User: The target is a DUF371 domain-containing protein from the Asgard group.

Target sequence: MFHCSFTARGHENILATHKTTLELTSEKTLTKRGNCIVGVASSLTLDQFDQKIKKIVKSENTRIILHMNIDSVCEVIEGRGSRGLTYTDQKSMVIRKSSFECDRTLMVNADKASVDLKRDFVQLAKDPRRVILCKIDFLIE

Starting nanobody, numbered sequentially along the chain: EVQLVESGGGVVQPGGSLRLSCVASRITYRLYFMAWYRQTPGNQRDWLATILIDGLATYADSVKGRFTVSRDNAKNTVYLQMNSLRPEDTALYYCRDLVRDYWGQGTLVTVSS

Model: All the structures and binding effects discussed here are computed, and none is measured.

User: The first trial makes the swap D54->N in the binder's CDR2. True or false: it would boost predicted affinity for the target.

Model: False; predicted affinity stays about level. D54 hydrogen-bonds to S5, on a target strand. Asparagine is nearly the same shape without the charge, and it keeps that bond while resting against S5, although the binder's L56 loses touch with target S5 and F6. The preserved bond may explain why little changes. The starting design remains the template, the best design so far, on which the next swap is made.

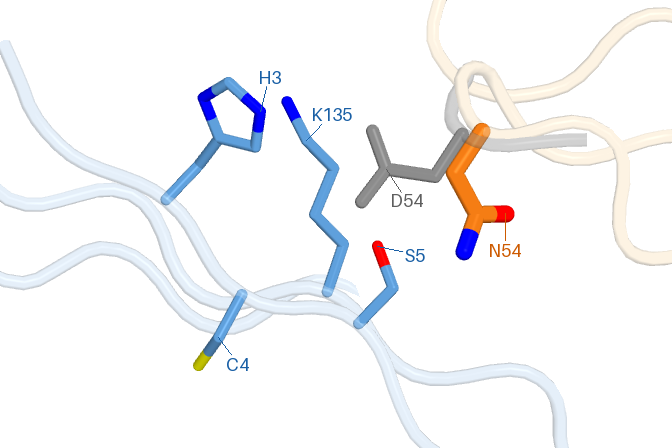
D54->N near target H3, C4, S5 and K135, with the old side chain in gray, the new one in orange and target residues in blue. In every panel, a dashed line is a polar contact in that particular model; a bond that most other predictions lack is treated as absent in the text.

User: Does L52->Y, also in CDR2, make this a better binder in the predictions?

Model: No, it is predicted to be a far worse one. L52 lies against target K135, whose long side chain offers a greasy stretch below its charged tip. With tyrosine, the binder cannot be placed on the target with any confidence, so there are no new contacts to read. The rigid ring may simply be too bulky for this spot. The template keeps L52.

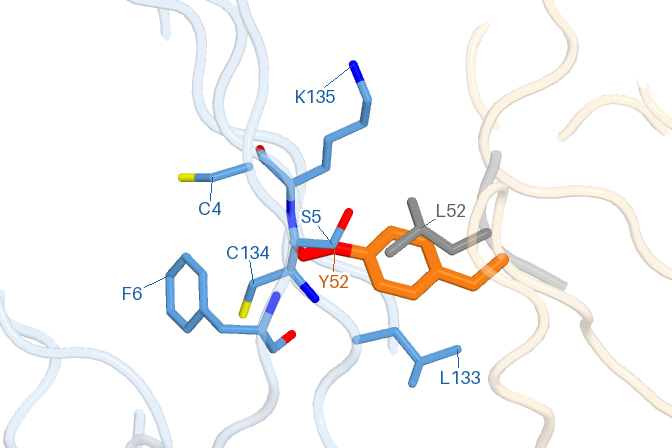
L52->Y with target C4, S5, F6, L133, C134 and K135.

User: Could R30->Y in CDR1, together with V99->T in CDR3, cost the binder some of its modelled grip?

Model: No, the modelled grip tightens. R30 touches target M1 but also holds a positive charge near the positive K135 of the target. Tyrosine keeps the M1 contact and removes that pairing of like charges. Neither valine nor threonine at binder position 99 contacts the target consistently. Relief of repulsion is a plausible explanation, but the swaps come together, so neither can take the credit alone. Both enter the template.

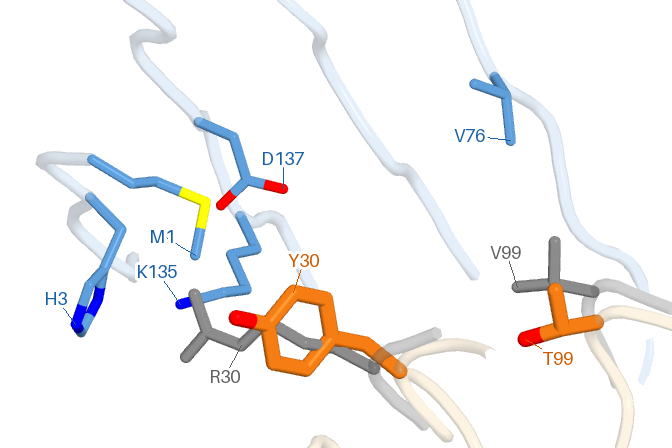
R30->Y and V99->T with target M1, H3, V76, K135 and D137.

User: I was wondering whether D54->N, made on this new template, gives a weaker predicted binder.

Model: Yes, a weaker one is predicted. In this template, D54 forms a salt bridge with target K135 as well as touching and hydrogen-bonding to S5. Neutral asparagine cannot form the bridge, and here it only grazes S5. The binder's Y32 also loses close packing with target D137, and its F33 with target M68. The same swap probably costs more now because the aspartate is doing more than it does in the starting design. D54 stays.

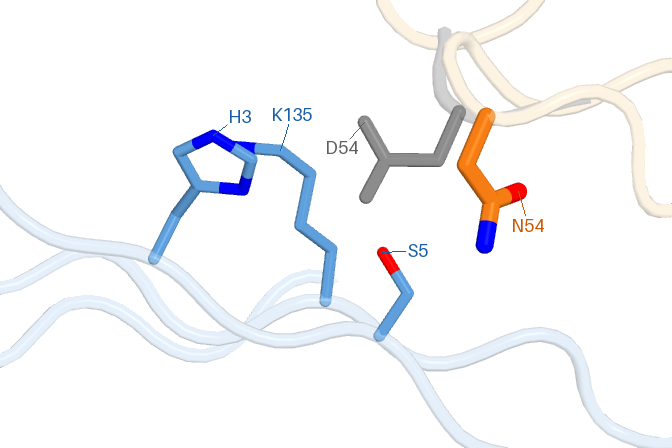
D54->N with target H3, S5 and K135.

User: Is L98->N, in CDR3, predicted to be harmful or helpful to the complex?

Model: Helpful, the predictions say. L98 rests against target S72 and C74, but its hydrocarbon side chain cannot form hydrogen bonds. Asparagine is of similar size, still touches S72, and hydrogen-bonds to target N69 and the backbone of D71. Further contacts appear: the binder's F33 and T50 reach target L133, and its framework residue Y37 meets S72. The target loop carrying D71 and S72 offers polar groups, and giving them a partner likely seats the binder better. N98 joins the template.

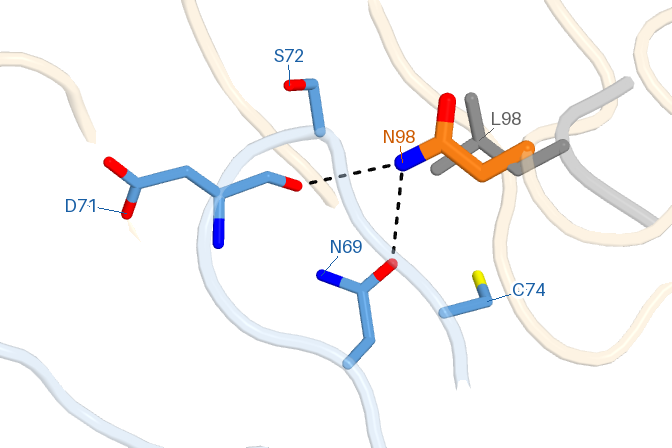
L98->N with target N69, D71, S72 and C74.

User: Compared with the template, does a version with both D54->E and N98->L have improved predicted binding?

Model: No, predicted binding declines. Glutamate, one carbon longer than aspartate, keeps the salt bridge to target K135 and lies along that lysine, but gives up the contact and hydrogen bond with S5. Leucine returns to target S72 and C74, without the bonds to N69 and the D71 backbone.

Elsewhere, the binder's T50 trades target L133 for N69, Y37 leaves target S72, and R96 loses a hydrogen bond to the S72 backbone. Undoing the previous swap probably contributes, but the effect of glutamate cannot be separated out. Neither swap is kept.

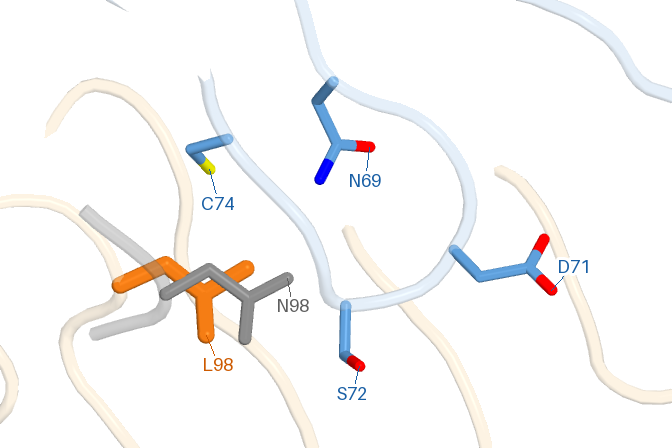
N98->L with target N69, D71, S72 and C74.

User: True or false: L52->M would raise the binder's predicted affinity.

Model: False; computed affinity is about unchanged. Methionine settles against target L133 where leucine leans on K135, and the binder's L56 loses contact with target F6. Unlike tyrosine, methionine is slim and flexible, so it can plausibly find room, exchanging one nonpolar contact for another. The template keeps L52.

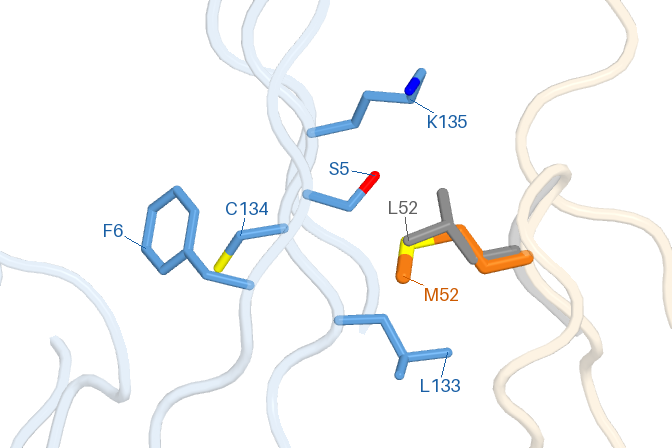
L52->M with target S5, F6, L133, C134 and K135.

User: Does L52->A make for a better predicted binder?

Model: No, it is predicted to be much the same. Alanine gives up target K135 and only brushes L133. Around it, the binder's L56 gains contact with target L133 and T99 with C74, while F33 leaves M68, T50 leaves L133, and D54 loses its hydrogen bond to S5. These shifts may roughly cancel. Taken together, the swaps at position 52 suggest that avoiding a bulky ring matters more than any particular contact. L52 stays.

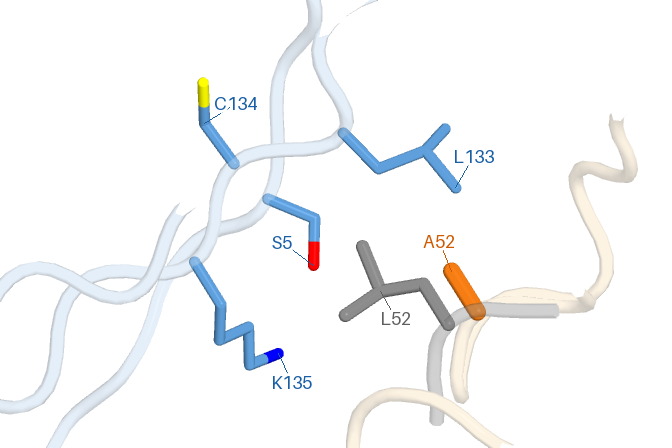
L52->A with target S5, L133, C134 and K135.

User: Could Y30->D in CDR1, combined with L56->F in CDR2, loosen the predicted grip?

Model: Yes, the predicted grip loosens greatly. Y30 lies against target M1, whereas the short, charged aspartate finds no lasting partner. L56 touches target F6, and the larger phenylalanine sits against T7 and L133 instead. The new charge may be unwelcome, or the ring may push CDR2 out of place, but this trial cannot tell those possibilities apart. Both swaps are dropped.

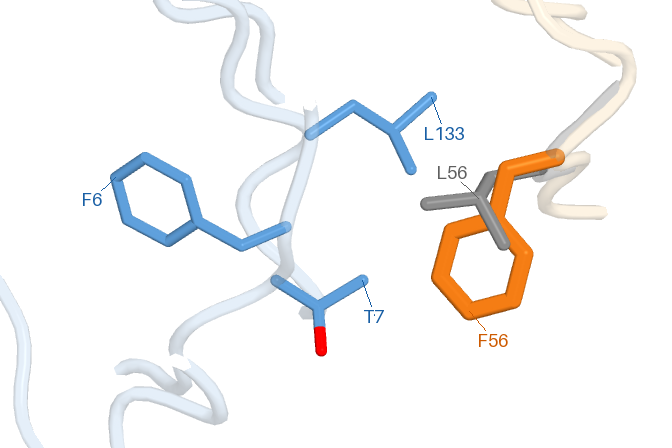
L56->F with target F6, T7 and L133.

User: Might Y30->L on its own make this a weaker binder in the models?

Model: Not weaker; it is modelled as about equivalent. Leucine loses tyrosine's contact with target M1 and makes no consistent replacement. That suggests the M1 contact is worth little, and that its loss alone is unlikely to explain the previous trial. Tyrosine and leucine are both uncharged, which may be what matters near target K135. The template keeps Y30.

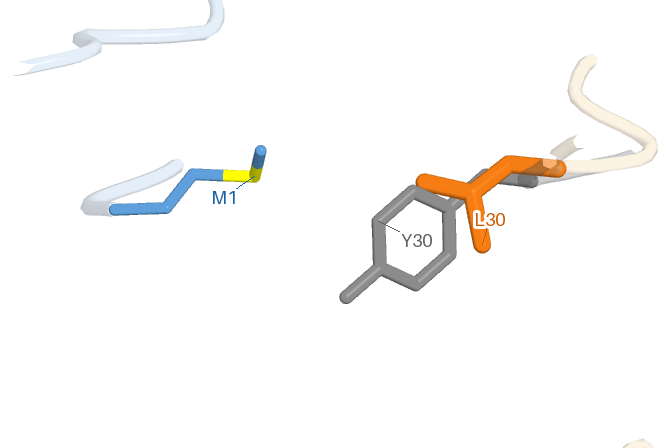
Y30->L with target M1.

User: Is L56->M expected to harm or help the complex?

Model: Neither; it is predicted to be roughly neutral. Leucine touches target F6, and methionine keeps that contact while extending along the same strand to S5 and T7. Those neighbours are small and polar, so they may offer little to a greasy side chain. A broader contact need not be a more favorable one. L56 stays.

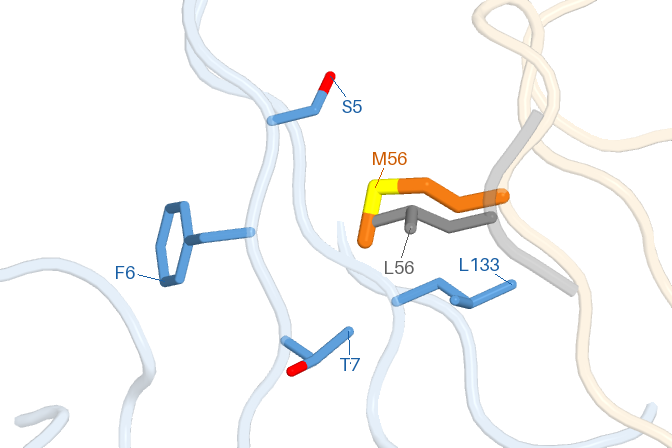
L56->M with target S5, F6, T7 and L133.

User: Set against the template, does the version with Y32->V in CDR1 show improved predicted binding?

Model: Yes, predicted binding improves. Y32 touches target H67, K135 and D137, and hydrogen-bonds to D137. Valine keeps H67 and K135 but loses D137 altogether, and a salt bridge between the binder's D61 and target R129 also disappears. Since contacts are only lost, they do not explain the gain. One guess is that a compact, branched side chain fits against H67 and K135 more easily than a large ring. V32 goes into the template.

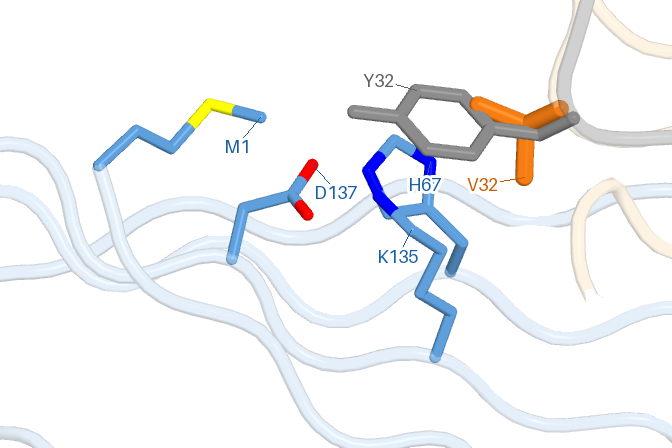
Y32->V with target M1, H67, K135 and D137.

User: True or false: R96->Y, at the base of CDR3, would boost computed affinity.

Model: False; computed affinity falls sharply. R96 hydrogen-bonds to the backbone of target S72, while tyrosine makes no stable contact with the target. The binder's N98 also loses its bonds to target N69 and the D71 backbone. Arginine's long, flexible side chain ends in hydrogen-bond donors well suited to a backbone carbonyl, and a stiff ring probably cannot stand in for it without unsettling the neighbouring bonds. R96 stays.

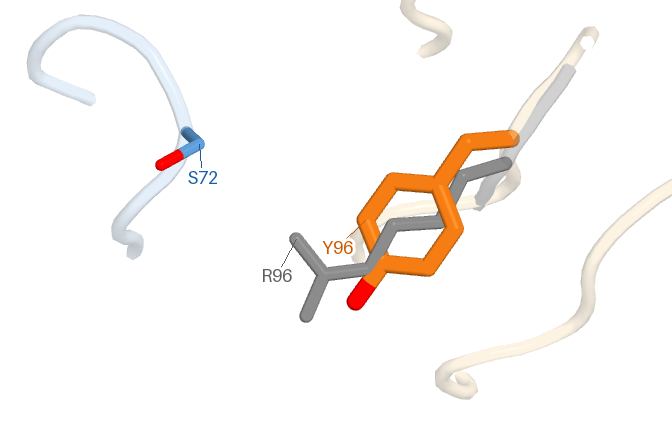
R96->Y with target S72.

User: Does R96->H make this a better binder by prediction?

Model: No, a much worse one is predicted. Histidine can donate a hydrogen bond, but it is shorter and usually uncharged, and it keeps no regular contact with the target. The bond to the target's S72 backbone goes, as does the contact between the binder's framework W47 and S72. Both replacements lose the same backbone bond, which suggests that this position relies on arginine's reach, and perhaps its charge. The template keeps R96.

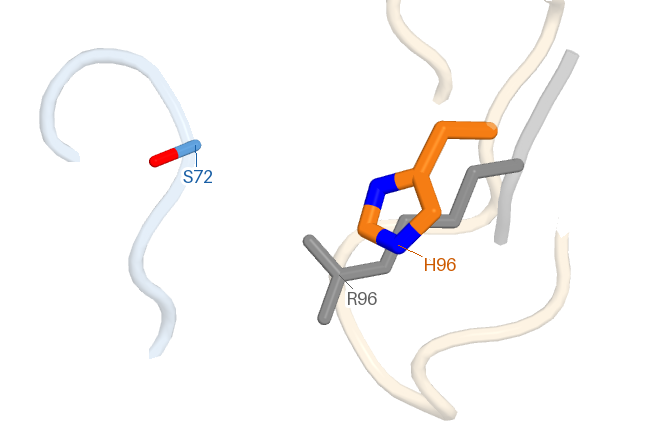
R96->H with target S72.

User: Could D54->S cost the binder some of its predicted hold on the target?

Model: No, the predicted hold stays about as before. D54 touches and hydrogen-bonds to target S5, and the shorter serine makes only glancing contact there. In this template, D54 shows no salt bridge to target K135. That fits the asparagine trials, where removing the charge is costly only when the bridge is present, and it suggests that the S5 bond alone is dispensable. D54 is retained.

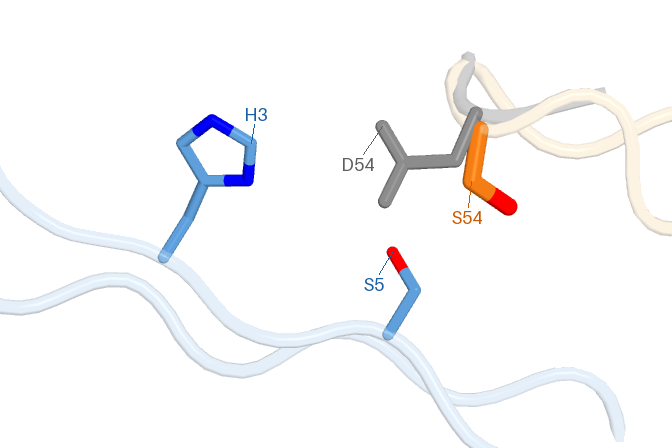
D54->S with target H3 and S5.

User: Which design comes out best overall?

Model: The one carrying R30->Y, Y32->V, L98->N and V99->T. It is predicted to bind far better than the starting design, and its interface is modelled with confidence.

Final sequence: EVQLVESGGGVVQPGGSLRLSCVASRITYYLVFMAWYRQTPGNQRDWLATILIDGLATYADSVKGRFTVSRDNAKNTVYLQMNSLRPEDTALYYCRDNTRDYWGQGTLVTVSS

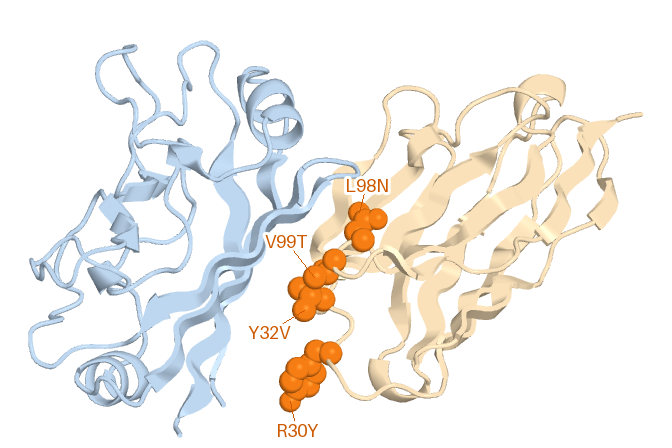
The whole final complex, with the target in pale blue, the binder in pale orange and the side chains that differ from the start as orange spheres.

User: What does this target want from a binder?

Model: Above all, the predictions favor hydrogen bonds in and beside the target's D71 and S72 loop. That means a long donor, arginine, at binder position 96 for the S72 backbone, and a small amide, asparagine, at 98 for N69 and the D71 backbone. The binder's W47 and T50 also bond to the D71 backbone, and its Y37 touches S72.

On the target's strands, the binder's F33 spans H67, M68, N69, C74 and L133, while I53 meets K135 and T58 meets V131 and L133. Like W47, T50 and Y37, these are never swapped, so their preferences are untested.

The predictions favor compact valine over tyrosine at binder position 32, and accept leucine, methionine or alanine at 52 and leucine or methionine at 56. Uncharged tyrosine and leucine do about equally well at 30, though the gain over arginine is seen only alongside T99. Aspartate is a sound choice at 54, where it seems to matter most when it pairs with target K135.

They disfavor tyrosine at binder position 52, tyrosine or histidine at 96, leucine at 98, the combination of D30 and F56 and, more tentatively, a positive charge at 30 near target K135.